Engineer: The target is LivF, the ATP-binding protein of a bacterial high-affinity branched-chain amino acid transporter. The site mixes greasy patches with charged side chains, so how does a helical minibinder cover the first without stranding the second away from water?

The target sequence: MLTISNLSVAYGNAAPVLESLDFSVPTEGTTALLGSNGAGKTTLMRALSSTLRFHGGRILSGTITFEGSPLQSKPAAAIVRSGLVQSPEGRHVFATLTVDENLTAGATTASSRRVRDEAREHAYSIFPRLAERRAQHAATLSGGEQQMLAIARALMSGPRMLLLDEPSLGLAPKLVHQVGEIVRTVAERGIGVLLVEQNAAMALSVADRAAVLDGGRIVADGSAAELEDSSRVRDLYLGGAHQYELTIDSAANQKHLTKWAHR

The starting binder: MSEEEVRRRADNAADEIVRMIGSAETEEELEQLMEEVLEFKELVEEVRREGRKELLEELEEVFDQILRLLYRFLEEFDLREERR

In silico complex, binder last:
């Protein structure tokens, strides 16, 4: 369980970007965090990875715990060793290296060759298509296979929870669908997934639970089905680049939703 | 190629990779870093072709460490970039 309690974050002397944020993510299944650019998603990901200070940010108040242990005082390497692993937006595979070499690069927490080799076999068991291509250069993989490899590489550190930061951003609809299937595959293997996305349709199609971040606060929270019927989710589609068939109610747009009022 | 020469080339390449990881800040410098990584890989492949199993296993372990260090560096580099 990743638990965020009363978290406020600011940069320099500016007003808080995250303000009294309460949010929790199970170590099983897929949770979607939705929101437009500027809602605070990047700031939250920086707090979870211990990289706020590189951007002039700091935690003003609140706590972050993972599996009962505080994360706020831990360096990034210790967070990864605790089982919370982020796959950042925009950094794809090493094109001139093989599939096998790309996977090996992700074994950053491996204490021995045996642990690394076991992690690699586990990743191949999840993604047999990669196992078939282990000696191929990553550049020769399809775009969907490259995305699969990037995620599989993140799995090499043995995460209990995988954080995916806008993995569908800028992708054609076919590739967005493939990202969704990859997320489903990872979650079916008992790895918790936090899926941070602007593309609400894809995210809700694979998620069990969802939350909407707006203005540094969680403004809606519930099952994916409940959020799919929400006017808040409809507003997010206006900002998205993706096309999915949507069955969204036509309720009037609301600036603020309470968690318990949203159904 | 002698065992001594292989080790010298491996040490030199590894030292350069570590130095570049500590100083790289531009896309051009990242490309140069990748060229050094590929040069080390080429050394591993030469040793593999020669069938020198013990030396190969040793170099593969060093290369695996290089790959892991590279991934951590690039992940941190990417996370520090402004996205707005």
């Amino acid at each position: 369980m990743l638990t965020i309690s009363n978290l406020s974050v600011a940069y320099g002397n500016a007003a808080p970007v995250l303000e009294s944020l309460d949010f929790s993510v199970p170590t099983e299944g897929t949770t979607a965090l939705l929101g437009s650019n500027g809602a605070g998603k990047t700031t939250l990901m920086r707090a979870l990875s211990s990289t706020l200070r590189f951007h002039g940010g700091r935690i003003l108040s609140g706590t972050i715990t993972f599996e009962g242990s505080p994360l706020q005082s831990k360096p990034a390497a210790a967070i990864v060793r605790s089982g919370l692993v982020q796959s950042p937006e925009g950094r794809h595979v090493f094109a001139t290296l093989t599939v096998d070499e790309n996977l090996t690069a992700g074994a950053t927490t491996a204490s021995s060759r045996r642990v690394r080799d076991e992690a690699r076999e586990h990743a191949y068991s999840i993604f047999p298509r990669l196992a078939e291509r282990r000696a191929q250069h990553a550049a020769t993989l399809s775009g969907g296979e490259q995305q699969m490899l990037a995620i599989a590489r993140a799995l090499m550190s043995g995460p209990r929870m995988l954080l995916l930061d806008e993995p569908s951003l800028g992708l054609a609809p076919k590739l967005v669908h493939q990202v969704g299937e990859i997320v489903r595959t990872v979650a079916e293997r008992g790895i918790g997934v936090l899926l941070v996305e602007q593309n609400a349709a894809m995210a809700l199609s694979v998620a069990d639970r969802a939350a909407v971040l707006d203005g540094g606060r969680i403004v809606a929270d519930g099952s994916a089905a409940e959020l799919e019927d929400s006017s808040r989710v409809r507003d997010l589609y206006l900002g998205g680049a993706h096309q999915y068939e949507l069955t969204i109610d036509s309720a009037a747009n609301q600036k603020h939703l309470t968690k318990w009022a949203h159904r | 190629m002698s065992e001594e020469e292989v080790r010298r080339r491996a040490d030199n390449a590894a030292d350069e990779i570590v130095r570049m990881i500590g100083s790289a800040e531009t896309e051009e410098e990242l490309e140069q870093l990748m060229e050094e990584v590929l040069e080390f890989k080429e050394l591993v492949e030469e040793v593999r072709r020669e069938g020198r199993k013990e030396l190969l296993e040793e170099l593969e372990e060093v290369f695996d460490q290089i790959l892991r260090l590279l991934y951590r560096f690039l992940e941190e580099f990417d996370l520090r970039e402004e996205r707005r």

Analyst: All structures and binding outcomes here are computed predictions, not measurements. The binder's third helix makes most of the contacts, running past target Phe94, Ala105 and Arg116, with support from its second helix.

Engineer: Is weaker binding predicted for Met34→His, Tyr71→Phe, Arg72→Asn and Arg84→Leu together?

Analyst: Yes, weaker binding is predicted, so the starting design remains the running best. There, binder Met34 and Tyr71 lean on target Phe94, binder Arg72 meets target Thr108, and binder Arg84 has no stable partner. The variant cannot be placed reliably, and no single change can be blamed.

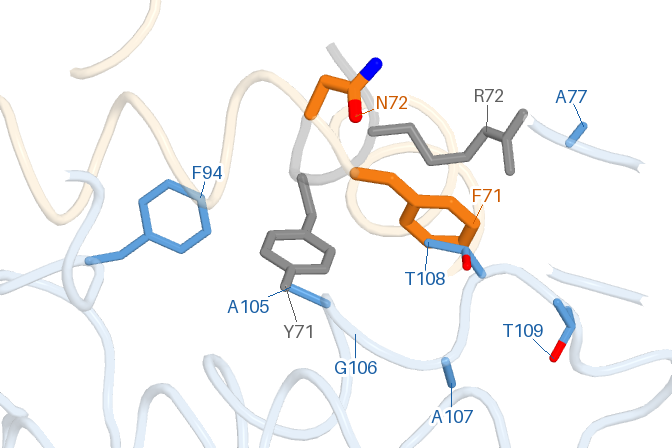
Tyr71→Phe and Arg72→Asn laid onto the earlier pose near target Phe94, Ala105 and Thr108, with old side chains gray, new ones orange and target residues blue. Each close-up shows one of several predicted models, with close polar atoms joined by dashes; only those that persist from model to model count as bonds in the text.

Engineer: Rate Asp78→Trp as positive, negative or null for affinity.

Analyst: Positive, by prediction, and it carries forward. Late in the third helix, the aspartate lies against target Arg91. Tryptophan instead covers target Pro88, His92 and Phe94 and hydrogen-bonds to that histidine. Its broad ring probably suits this patch by burying surface while still offering a polar group.

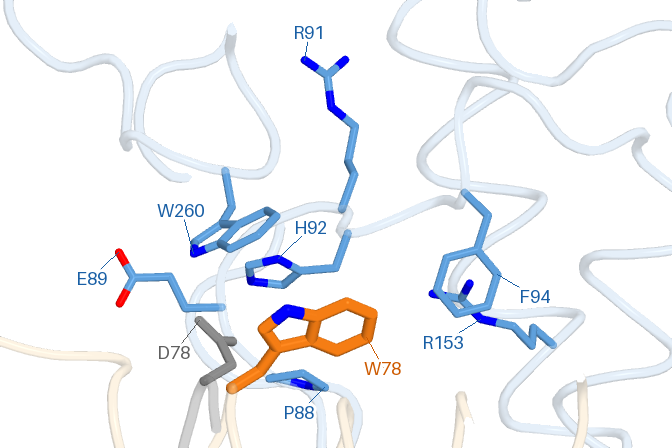
Asp78→Trp with target Pro88, Arg91, His92 and Phe94.

Engineer: Is the Leu79→Glu variant a stronger binder?

Analyst: No, it is predicted to be weaker, so leucine stays. Leucine rests on target Gln86 and Pro88, whereas glutamate hydrogen-bonds to target His55. Binder Trp78 also loses target Pro88 and Phe94, suggesting that the new bond cannot repay the lost packing.

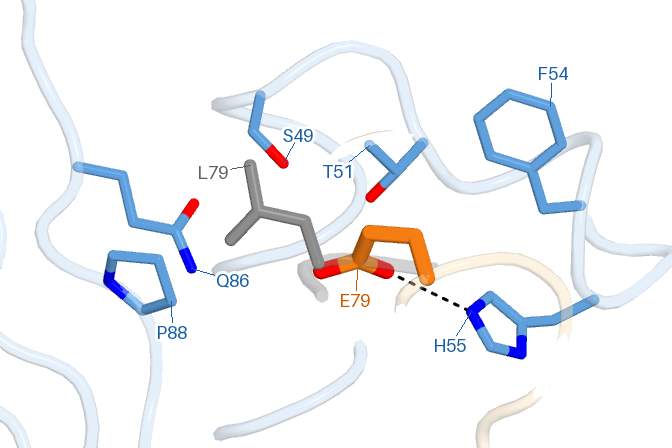
Leu79→Glu with target His55, Gln86 and Pro88.

Engineer: After Glu27→Gln and Leu38→Asn, does the binder attach better?

Analyst: No, it is modelled to attach about as before, and neither is kept. Both sit in the second helix. Position 27 loses a faint touch on target Lys259, while position 38 trades packing against target Thr96 for a hydrogen bond to it, plausibly an even exchange.

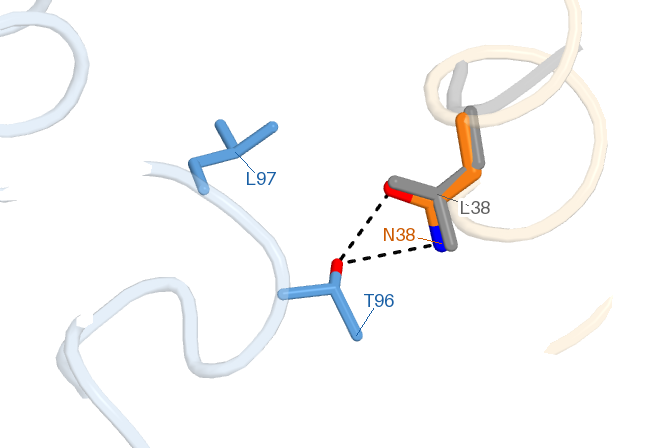
Leu38→Asn with target Thr96 and Leu97.

Engineer: So if I introduce Glu27→Ile, does binding go down?

Analyst: Yes, predicted binding drops, and glutamate stays. It only grazes target Lys259, and isoleucine finds no lasting partner. The binder shifts, its Trp78 leaving target Pro88 and Phe94 and its Leu79 leaving target Gln86. The contacts at position 27 don't explain that movement.

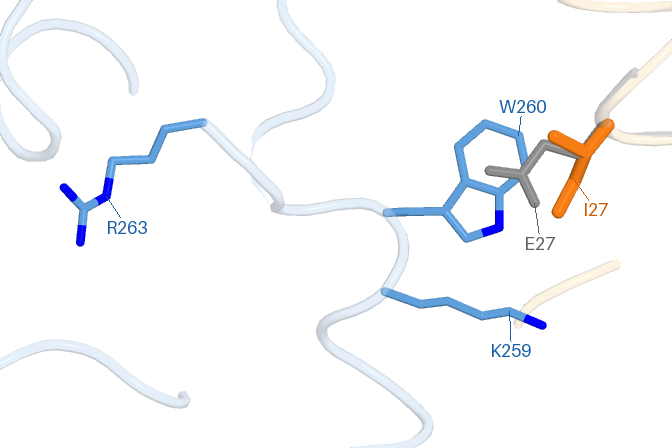
Glu27→Ile with target Lys259, Trp260 and Arg263.

Engineer: In what direction, if any, would Tyr71→His move binding?

Analyst: Sharply downward in the prediction, so tyrosine remains. From the third helix, it nestles against target Phe94, Ala105, Gly106 and Arg153. With histidine, no dependable bound arrangement emerges. A smaller, more polar ring may fill that space poorly.

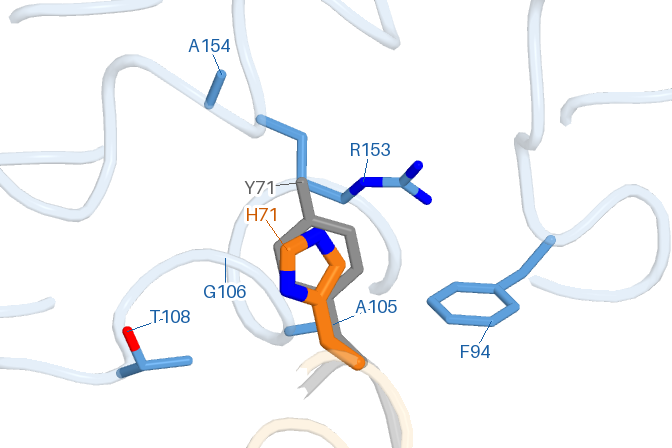
Tyr71→His with target Phe94, Ala105, Gly106 and Arg153.

Engineer: Is the variant with Glu36→Lys and Arg68→Met expected to bind less well than the running best?

Analyst: No, far better binding is expected, and both carry forward. Binder position 36 has no steady partner either way. At 68, methionine keeps arginine's contacts with target Ala105 and Ala107 and adds target Thr108 and Arg116. A flexible, neutral chain probably suits those alanines and avoids repelling the target's arginine, though the trial isolates neither change.

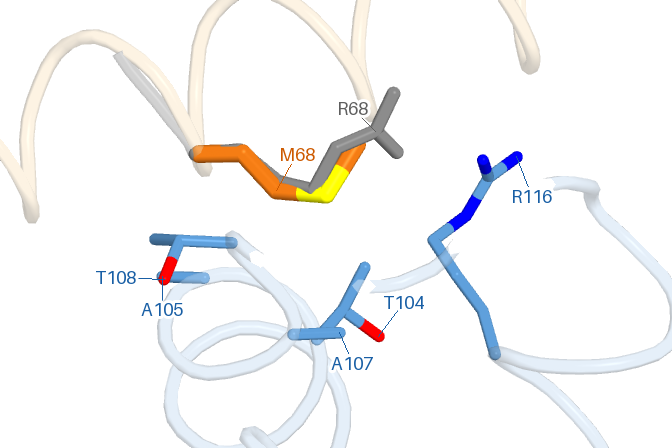
Arg68→Met with target Ala105, Ala107, Thr108 and Arg116.

Engineer: How do Tyr71→Arg and Arg72→Gln rate for affinity: positive, negative or null?

Analyst: Strongly negative, as computed, and both are dropped. Binder Arg71 still reaches target Phe94 and Ala105, but loses Gly106 and brings positive charge beside target Arg153. Binder Gln72 settles against target Thr108, which arginine only brushes. Repulsion at 71 is a plausible cause, although the changes come together.

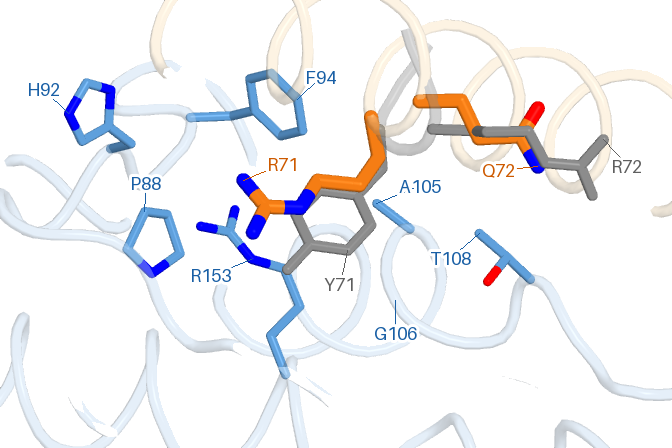
Tyr71→Arg and Arg72→Gln with target Phe94, Thr108 and Arg153.

Engineer: Does Glu75→Leu make a stronger binder?

Analyst: Yes, it is predicted to be stronger and becomes the running best. This third-helix glutamate hardly reaches target Gln86, while leucine sits against target Pro88. The nonpolar contact apparently outweighs the polar links to target Arg113 that binder Glu57 and Glu61 lose.

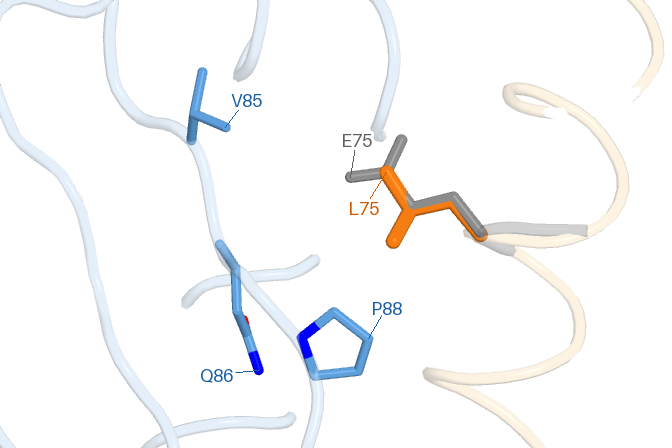
Glu75→Leu with target Val85, Gln86 and Pro88.

Engineer: Does the binder attach better after Leu67→Arg?

Analyst: No, it is expected to attach far less well, so leucine stays. Midway along the third helix, leucine fits against target Glu101, Thr104 and Ala105. Arginine keeps these, adds target Leu97 and hydrogen-bonds to the backbone of Glu101. Burying a bulky charged group probably costs more than those additions return.

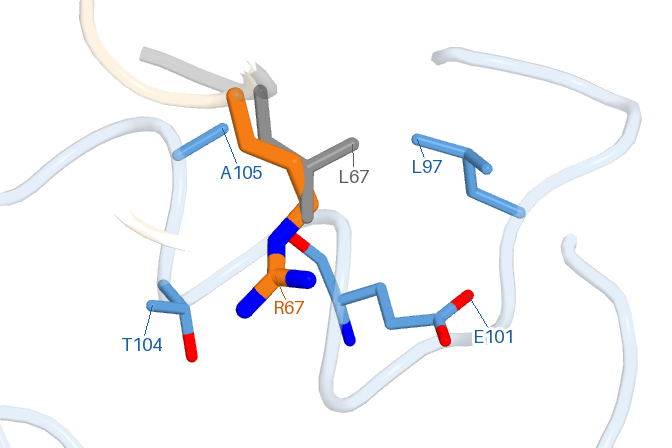
Leu67→Arg with target Leu97, Glu101, Thr104 and Ala105.

Engineer: If I introduce Arg83→Gly, does binding fall?

Analyst: No, predicted binding holds steady, and the change is not kept. In the binder's tail, a salt bridge to target Asp165 gives way to glancing contact with target Thr42 and Arg46. A bridge from a presumably mobile end may be worth little.

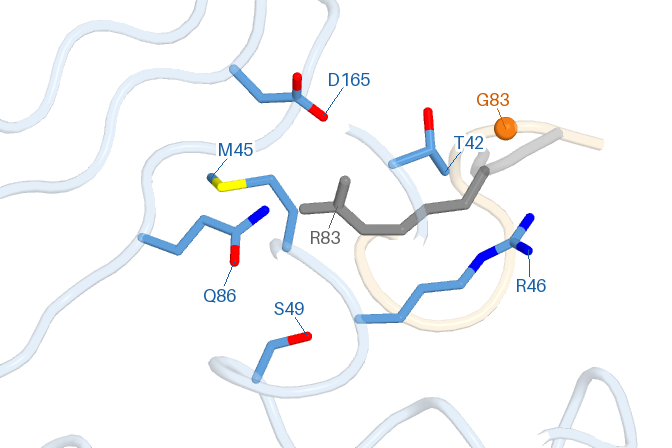
Arg83→Gly with target Thr42, Arg46 and Asp165.

Engineer: Which way, if any, would Phe63→Tyr move binding?

Analyst: It stays put in the prediction, and so does the running best. Either ring lies against target Glu101 from the third helix, and tyrosine adds a hydrogen bond to it. That bond may merely replace ones made with water.

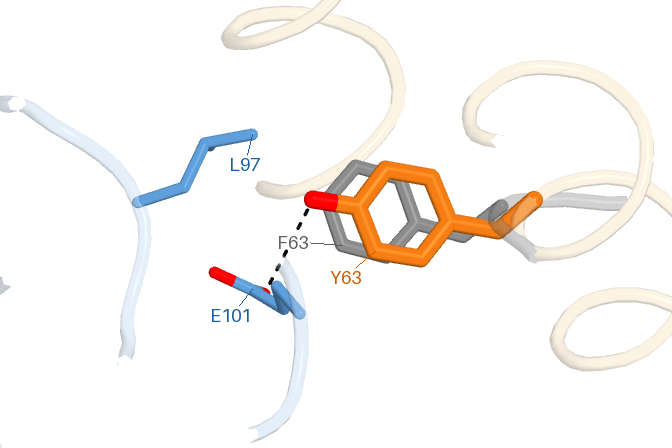
Phe63→Tyr with target Leu97 and Glu101.

Engineer: Is weaker binding expected with Lys41→Met?

Analyst: Yes, far weaker binding is predicted, so lysine stays. It reaches from the second helix to form a salt bridge with target Glu101, and the methionine variant has no trustworthy placement. Methionine is similarly long but neutral, which suggests that the charge matters.

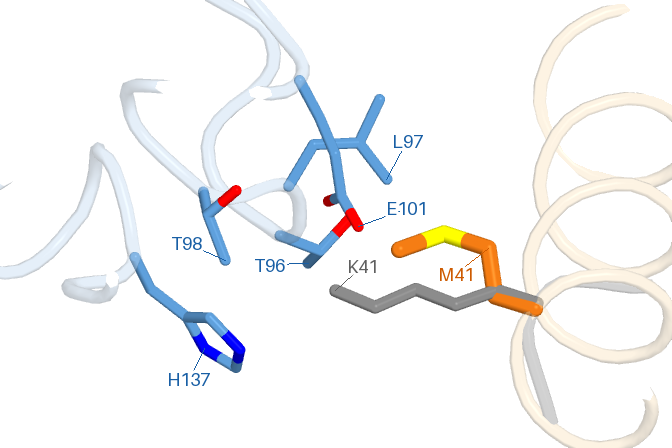
Lys41→Met laid onto the earlier pose near target Thr96, Thr98 and Glu101.

Engineer: Rate the combination Phe63→Tyr, Arg72→Glu, Leu74→Ser and Leu79→Pro for affinity.

Analyst: Positive, as modelled, and all are kept. Binder Tyr63 adds its hydrogen bond to target Glu101. Where arginine skims target Thr108, binder Glu72 presses on Thr108 and Ala77 and forms a salt bridge with target Arg81. Binder Ser74 retains leucine's contact with target Phe94, and binder Pro79 exchanges target Gln86 and Pro88 for Thr51.

The whole binder shifts, too. Its Leu75 moves from target Pro88 to Ala76 and Val80, its Tyr71 leaves target Phe94, and its Leu38 leaves target Thr96. The new charge pair may help, but credit belongs to the set, with Phe63→Tyr appearing neutral alone.

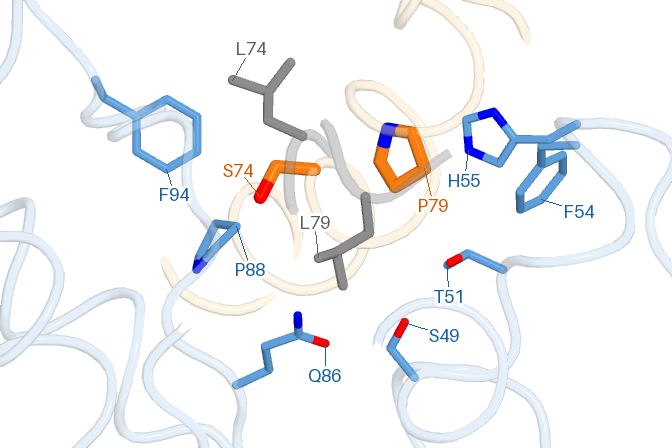
Leu79→Pro and Leu74→Ser with target Thr51, Gln86, Pro88 and Phe94.

Engineer: Is the Leu67→Met variant a stronger binder?

Analyst: No, it is predicted to bind about as well, and leucine remains. Methionine keeps target Glu101, Thr104 and Ala105 and adds Leu97. Arginine reaches those same residues, so staying nonpolar seems more important here than reaching farther.

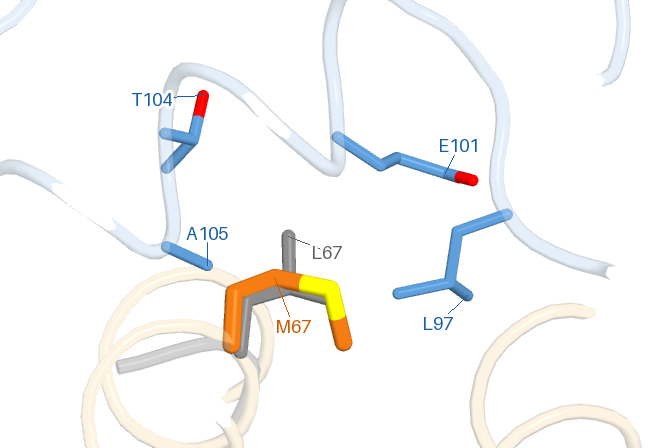
Leu67→Met with target Leu97, Glu101, Thr104 and Ala105.

Engineer: Which design is best overall?

Analyst: The one carrying Glu36→Lys, Phe63→Tyr, Arg68→Met, Arg72→Glu, Leu74→Ser, Glu75→Leu, Asp78→Trp and Leu79→Pro. It is predicted to bind far better than the start, with a confidently modelled interface.

Its sequence: MSEEEVRRRADNAADEIVRMIGSAETEEELEQLMEKVLEFKELVEEVRREGRKELLEELEEVYDQILMLLYEFSLEFWPREERR

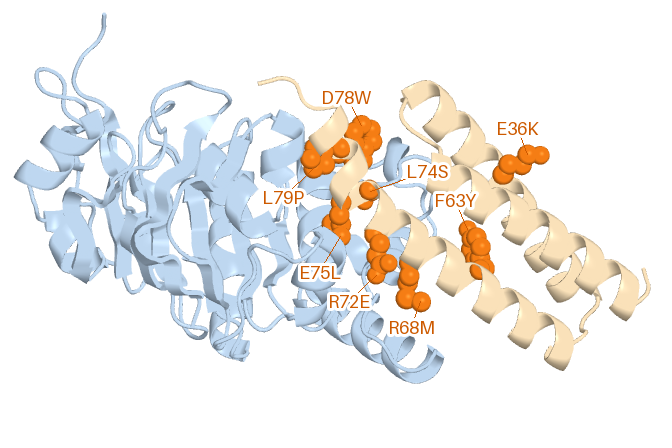
The final complex, with the target pale blue, the binder pale orange and side chains that differ from the start as orange spheres.

Engineer: What does this target want from a binder?

Analyst: The predictions favor an uncharged center on the binder's third helix, over target Ala105: leucine or methionine at 67, tyrosine at 71 and probably methionine at 68. Farther along, they favor leucine at 75 on nonpolar surface and tryptophan at 78 against target His92.

Around that center they favor complementary charges, most clearly binder Lys41 facing target Glu101. The best design also pairs binder Glu61 and Asp64 with target Arg116, and binder Glu72 with target Arg81, though none is tested alone. On the binder, the predictions argue against arginine at 67, histidine and probably arginine at 71, glutamate at 79, isoleucine at 27, and removing the charge at 41.